# Mutating a minibinder against flagellar FliJ

The binder covers a helical surface of the flagellar protein FliJ from Roseobacter, formed by a stretch near the N-terminus and another much later in the chain. Leucines, alanine and aromatic rings offer nonpolar patches among glutamines and charged side chains.

Target sequence: MKHDDLKLLHGLVEAKYQVRQQAFQSLLSREAALRNDLQKLEAQGRASESETASDMRAIGGDVIWKAWLGKARTSLNMQLALVLAEKEQHVRQVQQAYGKVLATEELMAKSDKEQRRQRQTAQLAQAIALSVIR

Starting binder, 64 residues: SEELKKGPETQKQKKKLIKVAEAVIDRADKIEEEAKKAGLTGEAAKEALKLIRKMMLIFAAENY

Predicted complex (target, then binder):
């Protein structure tokens, strides 16, 4: 009886953990994508600097291009900062959710061990009773 | 993400819920004993007591 209630509770807390884990993985994916985009943007900026020294496009096109790169970098860094802030909140939520899963698993293990002990005691009593008759 | 499974909040929450859940189970067992003493032993009473135990455990998991 107690074990069935714990099994239901384990299913509920496990489901909540999976939802929070999925949300955390989504944040990790967003972080990785933003960091990859920043890396690409930095590479584009370095390539542009090495090519513009000898080119007439540097007069007007270079200024516009560098302004775009700066604006894009600022936007990506702002988005990354927001993701990192949200990620910090989710770390505690994931830890707490998993702690509840571990708690229900320990309670279920205790319940299983008690049921086995009770069954062994009943089996011993039956064996003693049968030996007295025979 | 595997390190989060071993984090300090993980162990703190585990210990907290075990303590609360064991207290809830003890309380639910006492309610069942009092119901049996009051003659509430039919199938409807048994189902009500199972529901009460489940609701108490769910409340503990949601709030602690």
């Amino acid at each position: 009886m107690k074990h069935d209630d714990l099994k239901l509770l384990h299913g509920l807390v496990e489901a909540k953990y999976q939802v929070r884990q999925q949300a955390f993985q989504s944040l990790l994916s967003r972080e990785a994508a933003l960091r990859n985009d920043l890396q690409k943007l930095e590479a584009q900026g370095r390539a542009s600097e090495s090519e513009t020294a000898s080119d007439m496009r540097a007069i007007g096109g270079d200024v516009i291009w560098k302004a775009w790169l700066g604006k894009a970098r600022t936007s990506l860094n702002m988005q990354l900062a927001l993701v990192l802030a949200e990620k910090e909140q989710h770390v505690r939520q994931v830890q707490q959710a998993y702690g509840k899963v571990l708690a229900t698993e320990e309670l279920m293990a205790k319940s299983d061990k008690e049921q086995r002990r009770q069954r062994q005691t009943a089996q011993l009593a039956q064996a003693i009773a049968l030996s007295v008759i025979r | 993400s595997e390190e989060l499974k071993k984090g300090p909040e993980t162990q703190k929450q585990k210990k907290k819920l075990i303590k609360v859940a064991e207290a809830v189970i003890d309380r639910a067992d006492k309610i069942e004993e009092e119901a049996k003493k009051a003659g509430l032993t039919g199938e409807a009473a048994k189902e009500a007591l199972k529901l009460i135990r489940k609701m108490m455990l769910i409340f503990a998991a949601e709030n602690y």

All structures and binding effects here are computed, and only experiments could confirm them. Each variant is built on the running best, initially the starting binder.

## R53E + E62I

In binder helix 3, Arg53 and Glu62 form salt bridges with target Asp5 and Lys16, respectively. The predicted interface is far worse than that of the running best, and the variant is dropped. It has no reliable bound structure. Losing both bridges and placing an acid near Asp5 are plausible causes, which this pair cannot separate.

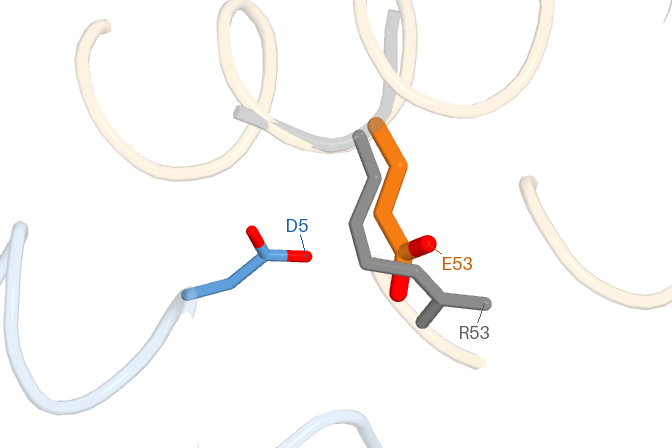
R53E beside target Asp5, with the old side chain gray, the new one orange and target residues blue. Throughout, dashed lines are the polar contacts of just the one model drawn; the text counts only contacts that most of the models share.

## K5R + Q13S

Binder Lys5, in helix 1, rests on target Tyr98, while Gln13, in helix 2, meets target Gln96, Gly99 and Lys100. The binder is predicted to hold on more tightly, and this becomes the running best. Arg5 keeps Tyr98 and hydrogen-bonds to target Tyr17, and Ser13 hydrogen-bonds to the Gln96 backbone. Either bond may help, although binder Leu4 loses some packing.

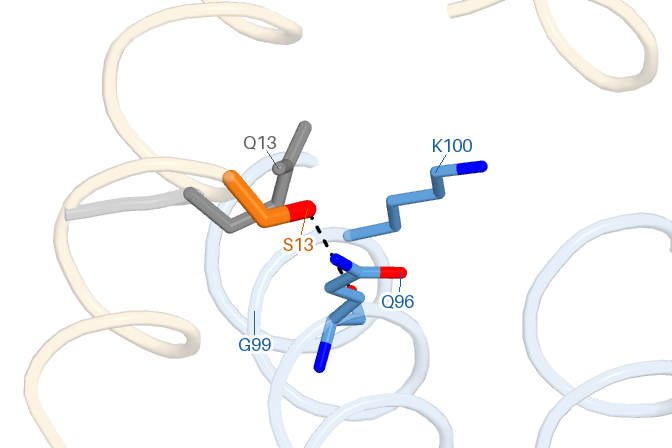
Q13S with target Gln96, Gly99 and Lys100.

## S13E + K14V

Binder Ser13 bonds to the target backbone, and its neighbor Lys14 lies across target Gly99, Leu102 and Ala103 to pair with Glu106. Modelled binding deteriorates sharply, so neither mutation is kept. No dependable pose emerges. Valine cannot form the salt bridge and glutamate may crowd the target helix, so either could be responsible.

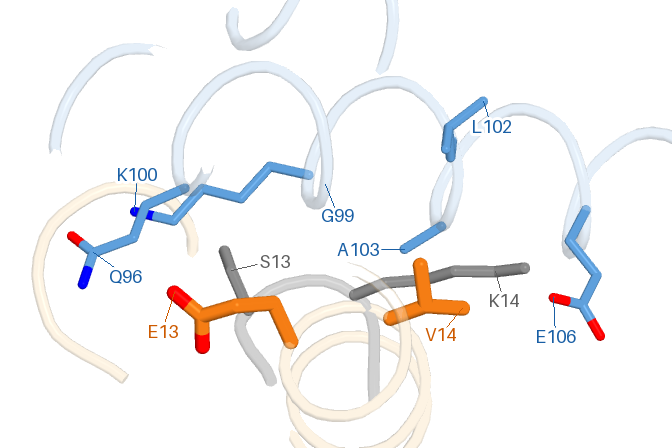
S13E and K14V with target Gln96, Gly99, Lys100, Leu102, Ala103 and Glu106.

## K14M + A61F

Binder Lys14 pairs with target Glu106, and Ala61, in helix 3, touches target Leu12. The prediction is a much worse binder that cannot be placed with confidence, and it is discarded. Methionine lacks the charge, and phenylalanine may be too bulky for the alanine's space.

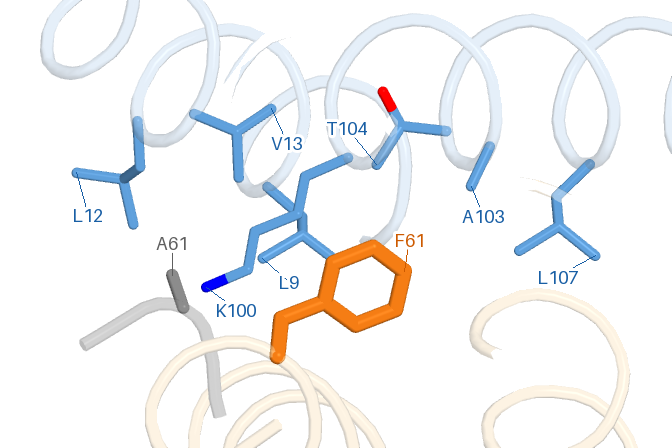
A61F among target Leu9, Leu12, Val13, Lys100, Ala103, Thr104 and Leu107.

## I18Y

Binder Ile18, in helix 2, sits against target Ala103 and Leu107. The target is expected to find this an essentially unchanged partner, so Ile18 stays. Tyrosine keeps Leu107 and trades Ala103 for target Glu106, perhaps an even exchange. Binder Arg5 also loses its hydrogen bond.

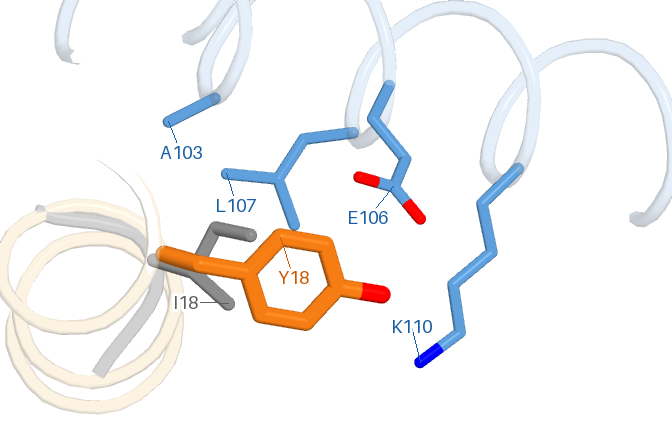
I18Y with target Ala103, Glu106, Leu107 and Lys110.

## R5Q + L57N

Binder Arg5 contacts target Tyr17 and Tyr98, and Leu57, in helix 3, leans on target Asp5. Predicted affinity comes out far behind, and the running best stands. With no trustworthy pose, one can only infer that the two polar amides may pack less well than the side chains they replace.

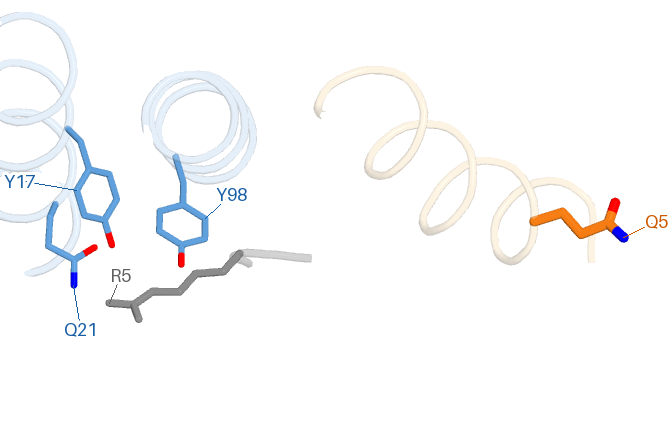
R5Q laid onto the earlier design's pose, with target Tyr17, Gln21 and Tyr98.

## S13R + I58L

Binder Ser13 lies against target Gln96 and Gly99, and Ile58, in helix 3, against target Leu12. The computed interface is far poorer, and both mutations are dropped. Arg13 reaches target Lys100 but lacks the backbone hydrogen bond, while Leu58 only grazes target Leu9 and Leu12. Either loss could matter.

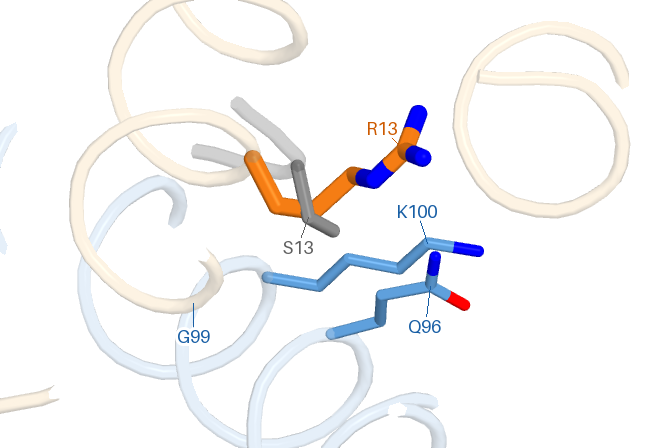
S13R with target Gln96, Gly99 and Lys100.

## R5L + G7A

Binder Arg5 bonds to target Tyr17 and rests on Tyr98, while Gly7, in a binder loop, just brushes target Gln95. The modelled binder grips more tightly and becomes the running best. Leu5 gives up the hydrogen bond and covers target Tyr98 and Leu102, and Ala7 settles against Gln95. Binder Leu4 leaves target Phe24 and gains Val94, Gln95 and Tyr98. Broader nonpolar packing probably helps, though neither mutation can be credited alone.

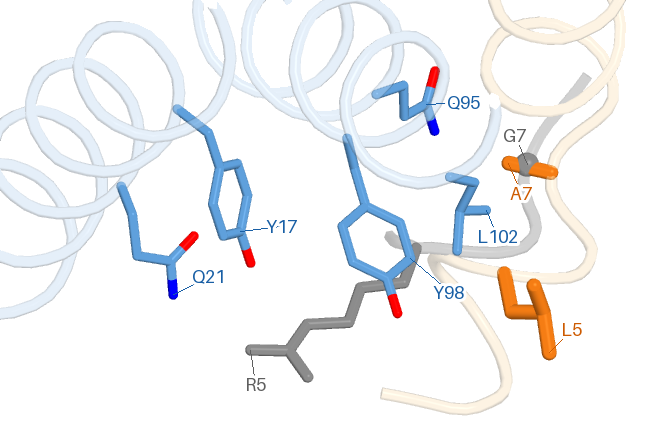
R5L and G7A with target Tyr17, Gln21, Gln95, Tyr98 and Leu102.

## I18F

Binder Ile18 still contacts target Ala103 and Leu107. Predicted binding deteriorates, and isoleucine is retained. Phenylalanine shifts from Ala103 to target Glu106, and binder Glu22 gains a salt bridge to target Lys110. Tyrosine makes the same shift without a penalty, so these contacts do not explain the decline.

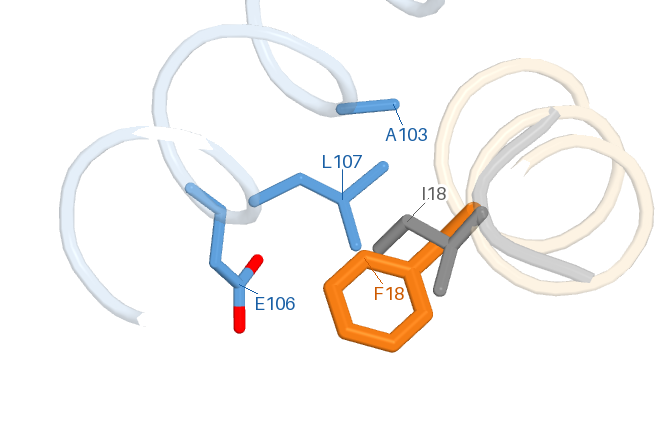
I18F with target Ala103, Glu106 and Leu107.

## L57Y + I58L

Binder Leu57 touches target Asp5 and Leu8, and Ile58 touches target Leu12. This is computed to be a far worse binder and is set aside. Tyr57 keeps only Asp5, while Leu58 moves from Leu12 to Leu8. Both variants containing I58L loosen the Leu12 contact and fare badly, which is suggestive, but neither isolates that mutation.

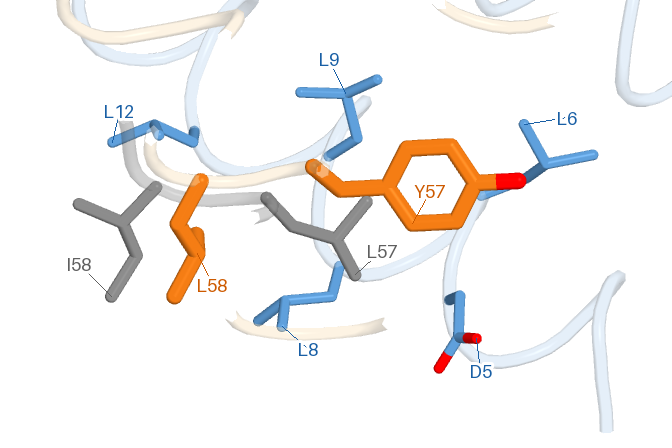
L57Y and I58L with target Asp5, Leu6, Leu8, Leu9 and Leu12.

## E9Q

Binder Glu9, in helix 2, lies along target Arg92, Gln95 and Gln96, hydrogen-bonding to the last. The target is predicted to find this a looser partner, so Glu9 stays. Glutamine retains only Gln95. The lost hydrogen bond and lost attraction to the positive Arg92 are likely reasons.

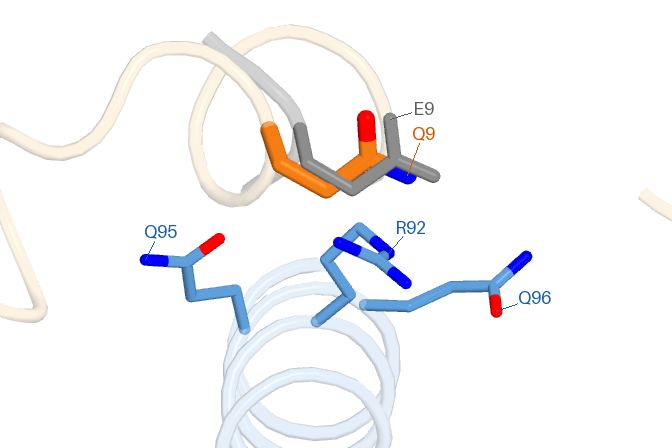
E9Q with target Arg92, Gln95 and Gln96.

## I18L

Binder Ile18, over target Ala103 and Leu107, is swapped for its isomer. Computed affinity falls far behind the running best, and the mutation is rejected. Leucine keeps both contacts and adds target Glu106, so the contacts do not account for the drop.

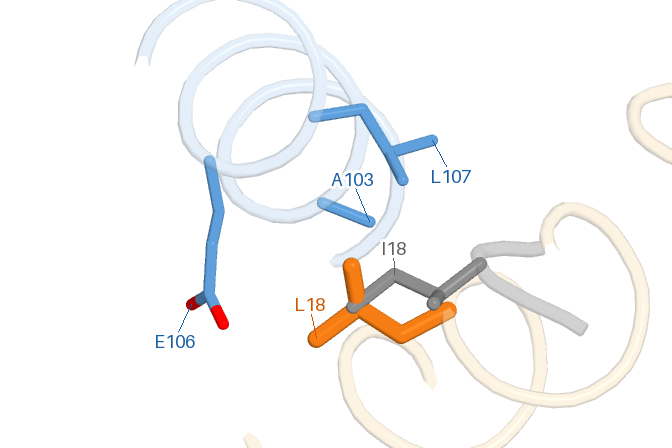
I18L with target Ala103, Glu106 and Leu107.

## L17F

Binder Leu17, in helix 2, meets target Lys100 and Ala103. The predicted interface is better, making this the running best. Phenylalanine keeps both and also reaches target Val13 and Thr104, probably filling space between the two helical stretches. A backbone hydrogen bond to Lys100 passes from binder Ala61 to Tyr64.

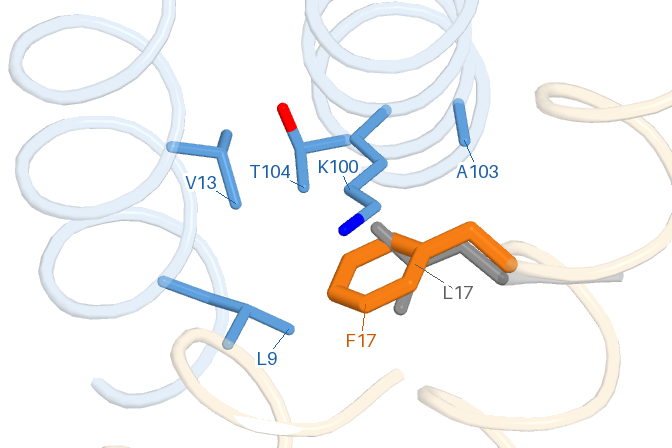
L17F with target Leu9, Val13, Lys100, Ala103 and Thr104.

## I58F + E62Y

Binder Ile58 touches target Leu12, while Glu62 holds target Lys16 through a salt bridge and a backbone hydrogen bond. The binder is expected to hold on about as tightly, and the running best is unchanged. Both rings lie against Leu12, which may offset the lost bonds to Lys16.

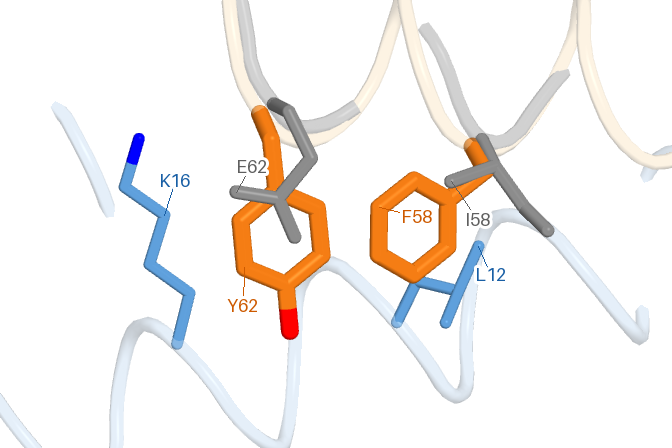
I58F and E62Y with target Leu12 and Lys16.

## L4Y + E9S

Binder Leu4, in helix 1, contacts target Tyr17, Val94, Gln95 and Tyr98, and Glu9 contacts target Arg92, Gln95 and Gln96. Modelled binding remains comparable, and the pair is not adopted. Tyr4 meets target Phe24, hydrogen-bonds to Gln21 and makes a backbone hydrogen bond with Gln95. Ser9 keeps only Gln95, so gains at one position may balance losses at the other.

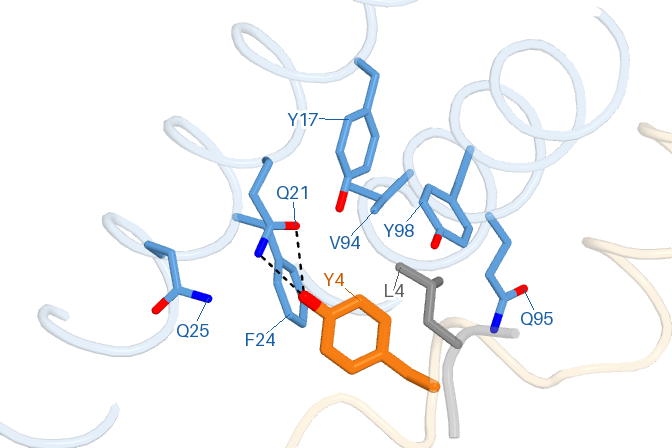
L4Y with target Tyr17, Gln21, Phe24, Gln25, Val94, Gln95 and Tyr98.

## E62L

Binder Glu62 pairs its charge with target Lys16. The change is predicted to be about neutral and is not carried forward. Leucine keeps the backbone hydrogen bond without the salt bridge, suggesting that the bridge contributes little here.

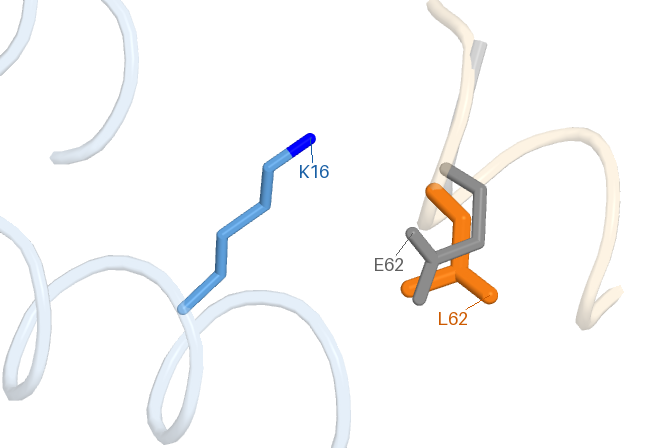
E62L with target Lys16.

## The final design: K5L + G7A + Q13S + L17F

The overall best is the variant that introduces L17F. It is predicted to bind far better than the starting design, and its interface is modelled with confidence.

Final binder: SEELLKAPETQKSKKKFIKVAEAVIDRADKIEEEAKKAGLTGEAAKEALKLIRKMMLIFAAENY

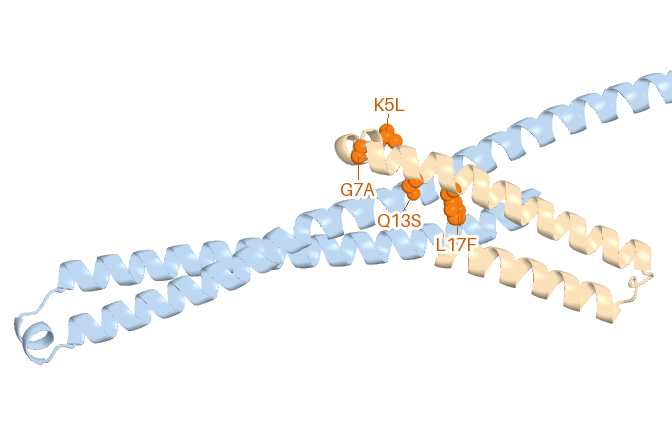
The final complex, with the target pale blue, the binder pale orange and side chains that differ from the start as orange spheres.

## What FliJ wants from a binder

Along binder helix 2, the predictions favor phenylalanine at 17, spanning target Val13, Lys100, Ala103 and Thor104. They also favor glutamate at 9, near target Arg92 and Gln96, and isoleucine at 18, over target Ala103 and Leu107. Tyrosine is tolerated at 18, but phenylalanine and especially leucine are disfavored.

Paired mutations give less certain guidance. They favor binder leucine at 5 against target Tyr98 and Leu102, alanine at 7 against target Gln95, and a small serine at 13 bonding to the target backbone. They also support keeping binder Lys14 and Arg53 opposite target Glu106 and Asp5, and binder Leu57, Ile58 and Ala61 along the target's N-terminal leucines. Binder position 62 needs no charge. Long charged residues at 13, asparagine or tyrosine at 57, leucine at 58 and phenylalanine at 61 appear only in variants predicted to bind far worse, and are best avoided.